Mutational analysis of an antibody Fv modelled against a DUF1292 protein

The starting design was an antibody Fv that sat against the strands and loops of a DUF1292 domain-containing protein from Tissierellia, mainly through CDR-H2 and CDR-L3. All structures and changes in binding were computed, and none was measured in the laboratory.

Target sequence: MPEKHIFYDALGNEIEFVVKAKFNFDDQEYVALLPAKEIDALTYILKIEMNDDGEEVLVHVDDEELEEATDIYEEIIKNHLQ

Starting design: VH: DVQLQESGPSLVKPSQTLSLTCSVTGDSITSEVWSWIRKFPGNRLEYMGYVDQSGIRAYNPSLKSRISITRDTSKNQYYLDLNSVTTEDTATYYCANLKYGYWGQGTLVTVSA VL: DIVLTQSPATLSVTPGNSVSLSCRASQSVGNSLHWYQQKSHESPRLLIKAASTLNSGIPSRFSGSGSGTDFTLSINSVETEDFGMYFCQQVKLFEVTFGGGTKLEIK

Predicted structure:
């Protein structure tokens, strides 16, 4: 079964995501997320960072970094599709 | 009945860390999502980030590695730390619950040598 | 990043007249577009939720419309208390952005 997680947006709405991949690039960890309840939804790529308290935080990716992370994600999917 | 109040220093020197507290009354901080927003001179609003009901944080990428949002559920408070400030960080800082439109009164922080 | 562009930057109006303020998003935000009023030395006040839902306690002369990328805040019969700044705000997944604002001022 695909791994699912619930996140909250800034308004407190629950957003259910399927974790498509976790990957590393340039010493940064990324997660690719697909909204679980939307047909034809786009995959979202966020960066995982560790704060000073040792807790994981999700950070938006700027346009240049997003292009690089997306390229890596697409290679992962291409190489691991069944 | 929900009230938010920002507190902290009004003057911070360049390269220091700006640290603010939001005190919440009338609701538990573990039941909602809580945000920090700032308004620059010239009336530009910038969303900074939030901490959600589960304690997960999301930050504006423009503030990358400089921002930290934390909370203390026993005090019903959440916090903003902004590292390595410059004069461009001079702004009025607000804590807010965006779902209901509850905002603190705002606190002006001036970054000046 | 989603960019919200508000126009006009300044709108001068005589009390009693009606106005419309525009917010355009660089990509679709569905109906997740909210409107705020901010007067000098005050905190932002939430007017309209989710494009068209009037927030509790807001006068019915305020209304919102639009979806996707084009949104409008309308004020029917502007009152003197309505002058100030107006901002749109979007929330899409983990991203929150504000428009640059429209200043509503007395003509």
């Amino acid at each position: 079964m695909p791994e699912k997680h619930i996140f909250y947006d800034a308004l407190g709405n629950e957003i259910e995501f399927v974790v498509k991949a976790k990957f590393n690039f340039d010493d940064q960890e990324y997660v690719a997320l697909l909204p679980a309840k939307e047909i034809d939804a786009l995959t979202y790529i966020l960066k995982i960072e560790m704060n000073d308290d040792g807790e994981e935080v999700l950070v938006h990716v700027d346009d240049e970094e997003l292009e690089e992370a997306t390229d890596i994600y697409e290679e992962i999917i291409k190489n691991h599709l069944q | 009945d929900v009230q938010l109040q920002e507190s902290g220093p009004s003057l911070v020197k360049p390269s220091q860390t700006l640290s603010l507290t939001c005190s919440v009354t009338g609701d538990s901080i573990t039941s909602e999502v809580w945000s920090w927003i700032r308004k620059f001179p010239g009336n530009r609003l910038e969303y900074m980030g939030y901490v959600d009901q589960s304690g997960i944080r999301a930050y504006n990428p423009s503030l990358k590695s400089r921002i930290s949002i934390t909370r203390d559920t026993s005090k019903n408070q959440y916090y903003l730390d902004l590292n390595s400030v410059t004069t461009e960080d001079t702004a009025t800082y607000y804590c807010a619950n965006l779902k209901y439109g509850y905002w603190g009164q705002g606190t002006l922080v001036t970054v000046s040598a | 990043d989603i960019v919200l562009t508000q126009s006009p930057a300044t709108l001068s109006v005589t009390p009693g007249n009606s106005v419309s303020l525009s917010c355009r998003a660089s990509q679709s935000v569905g109906n997740s577009l909210h409107w705020y009023q901010q007067k000098s030395h005050e905190s932002p006040r939430l007017l309209i939720k989710a494009a068209s839902t009037l927030n509790s306690g807001i006068p019915s002369r305020f209304s919102g419309s639009g979806s996707g990328t084009d949104f409008t805040l309308s004020i029917n019969s502007v009152e003197t208390e309505d002058f100030g700044m107006y901002f749109c705000q979007q929330v899409k997944l983990f991203e929150v952005t504000f428009g640059g604002g429209t200043k509503l001022e007395i003509k």

Numbering is sequential along each chain. Binder residues are marked VH or VL, and unmarked residues belong to the target. CDR-H2 ran past F7, Y8, V57 and L58, while VL L93 and VL F94 met a largely hydrophobic patch including F7, I15, F17, Y44 and L46. Each variant was compared with its parent, the best design up to that point.

The first variant combined VH S54Q, at a serine grazing Y8, with VL V91I, at a valine contacting D9 and L11. When assessed, it was predicted to bind about as strongly as the parent, which was retained. The glutamine rested on Y8 and the isoleucine kept only L11, so gain and loss may have balanced.

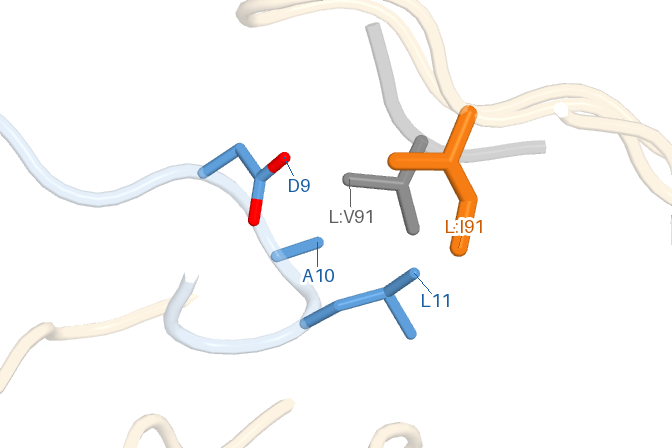
VL V91I beside D9, A10 and L11, with the old side chain gray, the new one orange and target residues blue. Here and below, any dashes link polar atoms that lie close in one sampled model; only those that persist from model to model count as bonds in the text.

VH V33A shortened a residue touching A10 and G12, and VH Y59F altered a tyrosine that met V57 and made a backbone hydrogen bond with L58. This binder was computed to bind about as well as the parent and was not kept. The alanine retained A10, the phenylalanine moved to V59, and VH Q53 bonded to the G12 backbone, perhaps compensating.

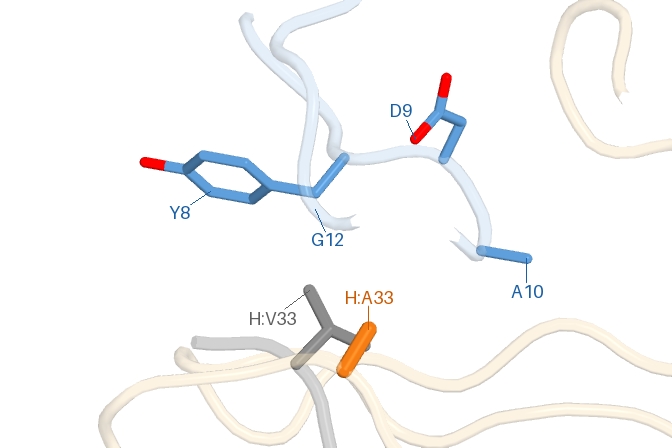
VH V33A near Y8, D9, A10 and G12.

VH Y59N replaced the same tyrosine, alongside VH A58Y at an alanine barely reaching L58. Predicted binding improved, and this variant became the parent. The new tyrosine lay against H60, which the asparagine only brushed. An aromatic ring may suit the histidine, although the mutations were not separated.

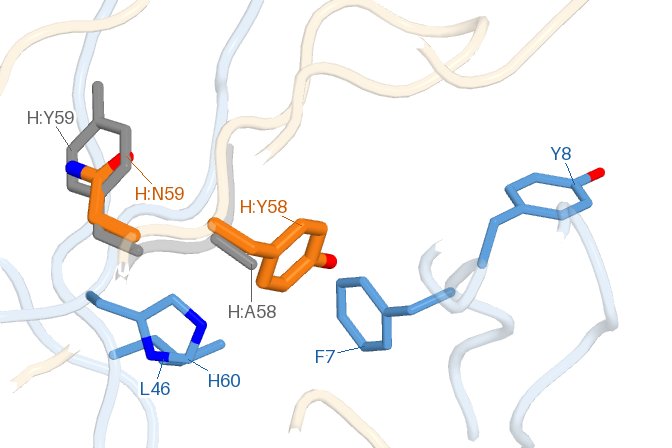
VH Y59N and VH A58Y near F7, L46 and H60, with the old binder laid onto the new pose.

VH S54I changed a serine now skirting N51 and E55, while VH I56G removed a side chain contacting F7, V57 and L58. With these changes, recognition was expected to improve, and both were carried forward. The isoleucine met Y8 and V57, and its backbone bonded to N51. Glycine made little contact, but VH R57 gained backbone hydrogen bonds with L58 and H60, suggesting that less bulk let the main chains pair.

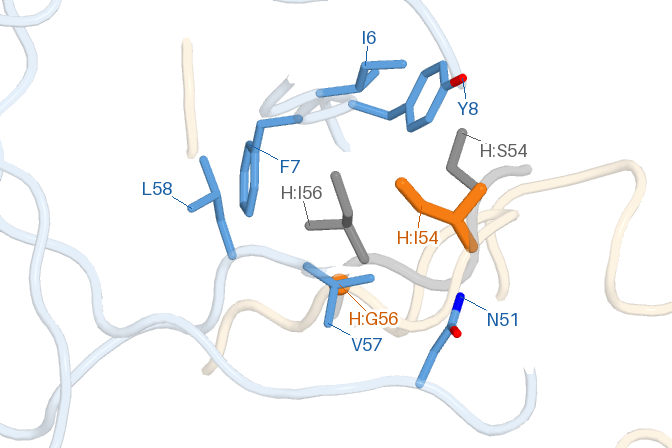
VH S54I and VH I56G among F7, Y8, N51, V57 and L58.

VH I54E replaced that isoleucine beside Y8, V57 and N51, and VL V96I enlarged a residue just reaching A10. The binder ended up with weaker predicted binding. Glutamate kept Y8 and N51 but lost V57, a hydrophobic partner probably ill suited to a charge. Closer contact between VL I96 and A10 did not offset this.

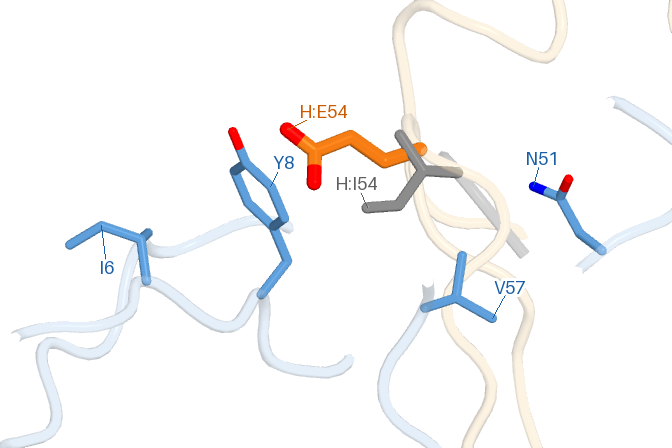
VH I54E beside Y8, N51 and V57.

VH R57F replaced the arginine that paired with the L58 and H60 backbone, touched V59 and formed a salt bridge with E49. VH Y58F altered the ring against F7 and H60. The variant was predicted to bind less strongly than the parent. The phenylalanines kept only V59 and H60, respectively, and the lost salt bridge and backbone bonds were a likely cost.

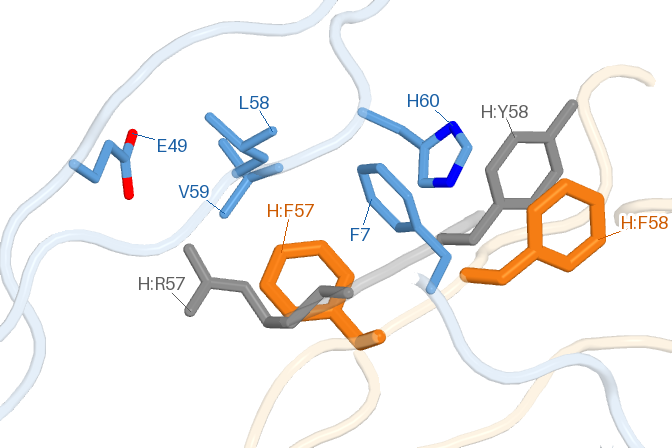
VH R57F and VH Y58F near F7, E49, L58, V59 and H60.

VL L93P changed a leucine against P35, E38 and Y44, and VL F94D a ring among F7, I15, F17, Y44 and L46. On evaluation, modelled binding was far weaker. Proline shifted towards F7 and I15, while aspartate retained only Y44. A carboxylate in this hydrophobic patch was probably costly, and proline may also have constrained the loop.

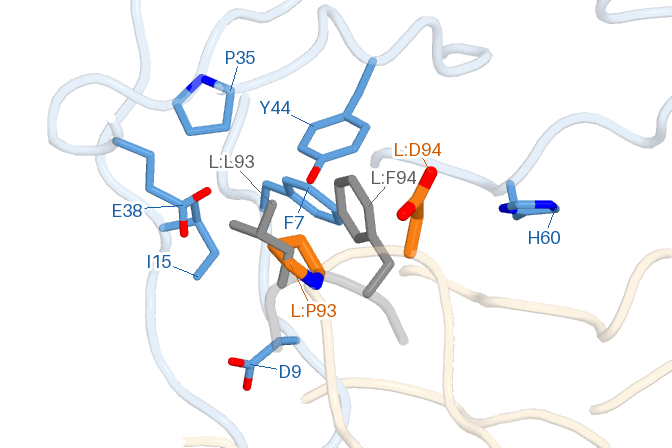
VL L93P and VL F94D near F7, I15, P35, E38 and Y44.

VL L93I and VL F94L revisited those two sites, together with VH D52T at an aspartate touching Y8. Binding was predicted to improve, and all three entered the parent. The isoleucine added F17, the leucine kept F7, I15 and Y44, and the threonine reached F7 as well as Y8. Framework residue VH S65 also hydrogen-bonded to D63. Compact, uncharged side chains may have allowed a closer fit around F7.

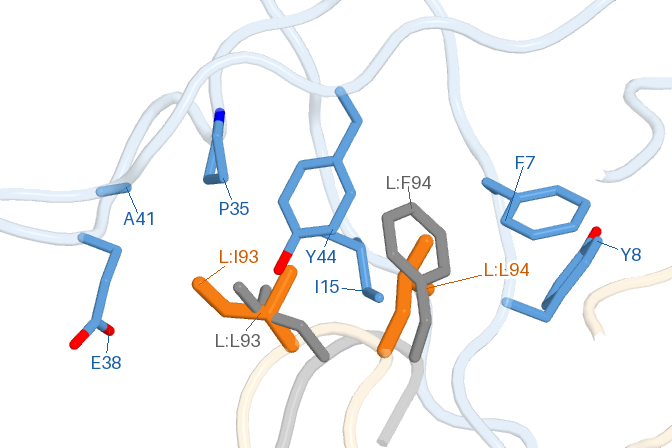
VL L93I and VL F94L near F7, I15, P35, E38 and Y44.

VH T52D and VL L94F reversed two of those mutations, at residues that both touched F7. Recognition was expected to deteriorate. The phenylalanine regained F17 and L46, but the aspartate missed F7 and VH S65 left D63. VL L93I alone therefore seemed insufficient to explain the preceding gain.

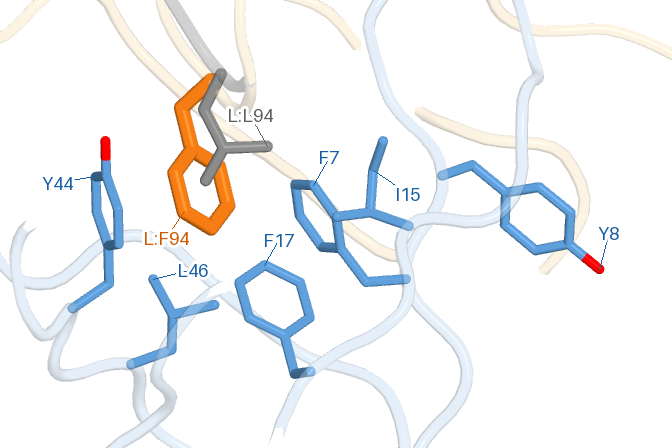
VL L94F among F7, I15, F17, Y44 and L46.

VH G55F and VH G56M replaced glycines that both skimmed V57, the latter also lying near F7 and L58. Predicted binding ended up far worse, and the complex could not be modelled reliably. The loop may have needed the small size or backbone freedom of glycine.

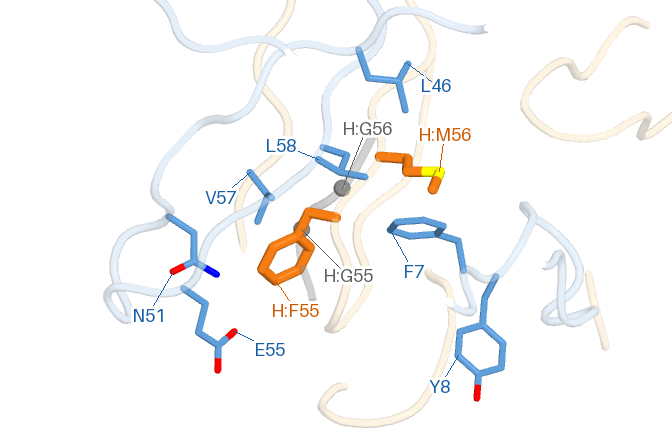
VH G56M and VH G55F near F7, N51, V57 and L58.

VL H34Y and VL K92G changed residues in slight contact with L11 and E38, respectively. The variant was computed to bind far less strongly. The tyrosine settled against L11 and the glycine grazed D9, while VH T52, VH Y58 and VH N59 lost F7, L46 and H60, respectively. The local contacts did not explain so large a decline.

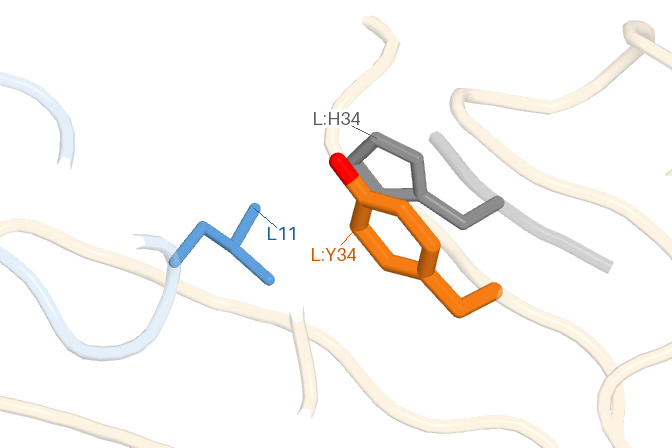
VL H34Y beside L11.

VH R57K altered the partner of E49, VH Y58N the ring against L46 and H60, and VL L94F the leucine among F7, I15 and Y44. This binder was predicted to be far weaker. Lysine preserved the backbone bonds but not the salt bridge or V59 contact, asparagine scarcely reached H60, and phenylalanine again met F17 and L46. Backbone pairing and positive charge were apparently not enough.

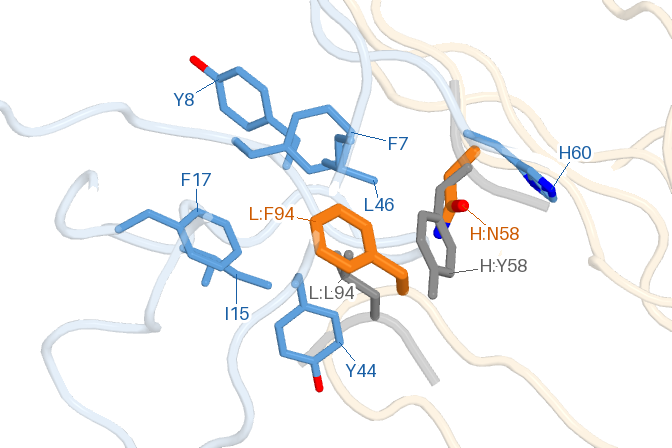
VL L94F and VH Y58N near F7, Y44, L46 and H60.

VH V33I, at the valine on A10 and G12, accompanied VL H34M at the edge of L11 and VL L94D in the F7 patch. Computed binding was greatly weakened. The isoleucine added Y8, methionine closed on L11, and aspartate hydrogen-bonded to Y44 but lost I15. Burying a charge may have outweighed these gains.

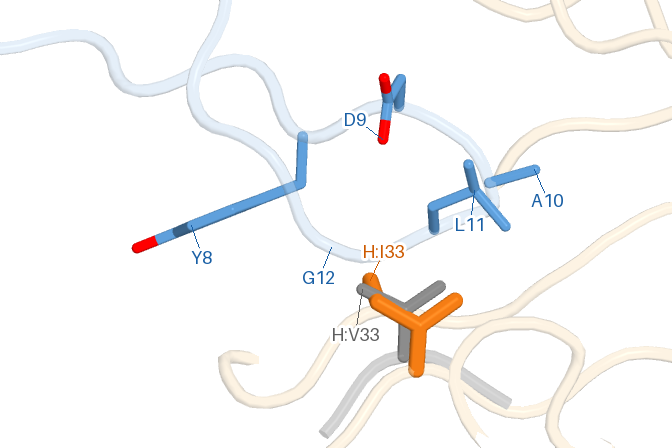
VH V33I near Y8, A10 and G12.

VH I54S changed the residue on V57 and N51, and VL L94Y the leucine contacting F7, I15 and Y44. Recognition was expected to deteriorate sharply. Serine kept the N51 backbone bond but lost V57, and tyrosine exchanged I15 for L46 and H60. VH T52 left F7, possibly because the larger ring shifted the binder.

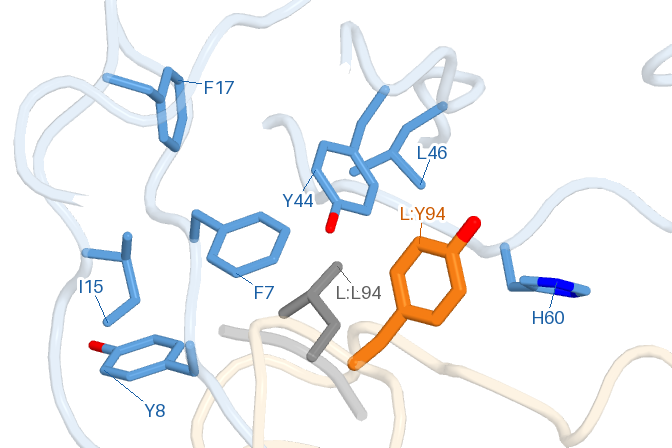
VL L94Y among F7, I15, Y44, L46 and H60.

VH Q53R, VL V91L and VL I93F replaced residues contacting, in turn, Y8, the D9 and L11 pair, and the F17, P35, E38 and Y44 surface. The binder ended up far worse in predicted binding. Arginine bonded to the G12 backbone and leucine added A10, but phenylalanine traded F17 and E38 for I15. VH S65 lost D63, suggesting that the added bulk disturbed the overall fit.

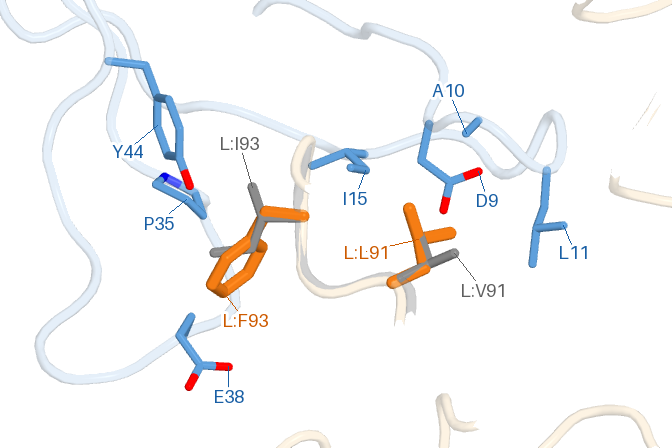
VL I93F and VL V91L near D9, L11, I15, P35 and Y44.

VH G56R replaced the glycine near F7, V57 and L58, and VH Y58W the tyrosine on L46 and H60. The variant was predicted to bind far less strongly, and no dependable pose emerged. Crowding beside the paired backbones was a plausible cause, though either mutation could have been responsible.

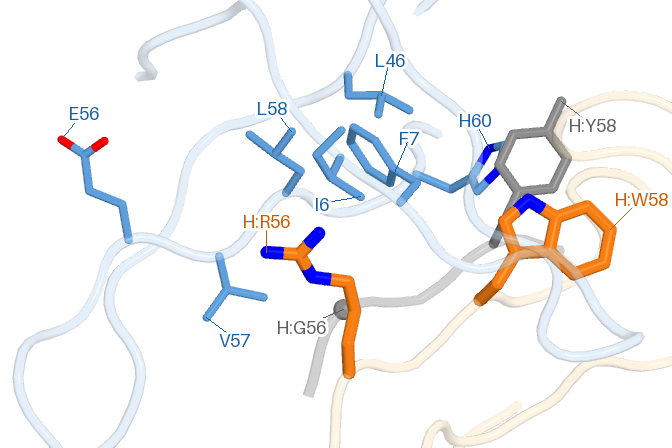
VH Y58W and VH G56R near F7, L46, V57, L58 and H60.

VL I93Y changed the residue spanning F17, P35, E38 and Y44, and VL L94S its neighbour on F7, I15 and Y44. Modelled binding was much weaker. Tyrosine hydrogen-bonded to E38 and through its backbone to A10, but serine made no stable contact. The new bonds apparently could not replace hydrophobic packing by the leucine.

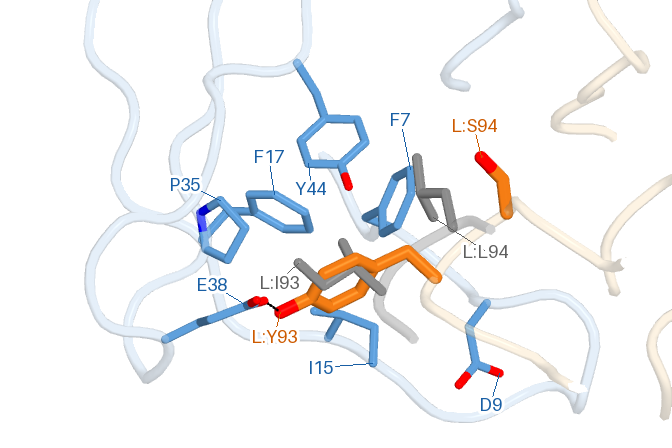
VL I93Y and VL L94S near F7, I15, P35, E38 and Y44.

The best design overall carried VH D52T, VH S54I, VH I56G, VH A58Y, VH Y59N, VL L93I and VL F94L. It was predicted to bind far better than the starting design, with a moderately confident interface.

Final design: VH: DVQLQESGPSLVKPSQTLSLTCSVTGDSITSEVWSWIRKFPGNRLEYMGYVTQIGGRYNNPSLKSRISITRDTSKNQYYLDLNSVTTEDTATYYCANLKYGYWGQGTLVTVSA VL: DIVLTQSPATLSVTPGNSVSLSCRASQSVGNSLHWYQQKSHESPRLLIKAASTLNSGIPSRFSGSGSGTDFTLSINSVETEDFGMYFCQQVKILEVTFGGGTKLEIK

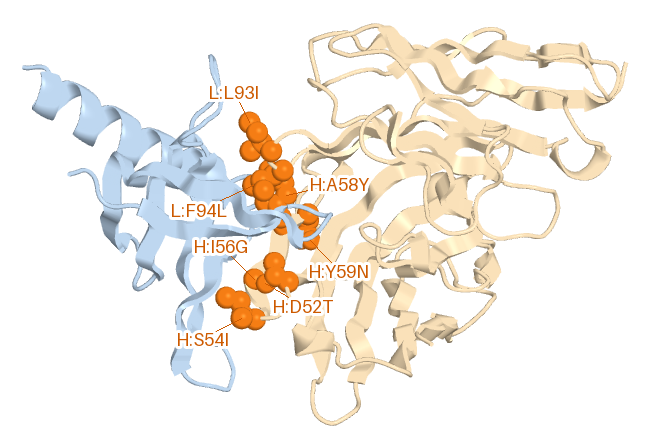
The final complex, with the target pale blue, the binder pale orange and side chains differing from the start as orange spheres.

Because mutations were made in groups, preferences at single positions remain inferences. In CDR-H2, the predictions favored threonine at VH 52 against F7 and Y8, a hydrophobic residue at VH 54 against V57, and glycines at VH 55 and VH 56. They favored arginine at VH 57, bridging to E49 while pairing with the L58 and H60 backbone, followed by tyrosine and asparagine around H60. In CDR-L3, they favored medium aliphatic residues at VL 93 and VL 94 for the surface formed by F7, I15, F17, P35 and Y44. They disfavored bulk at the glycines, loss of the arginine, and charged, small polar or aromatic residues at VL 94, even when these brought new contacts.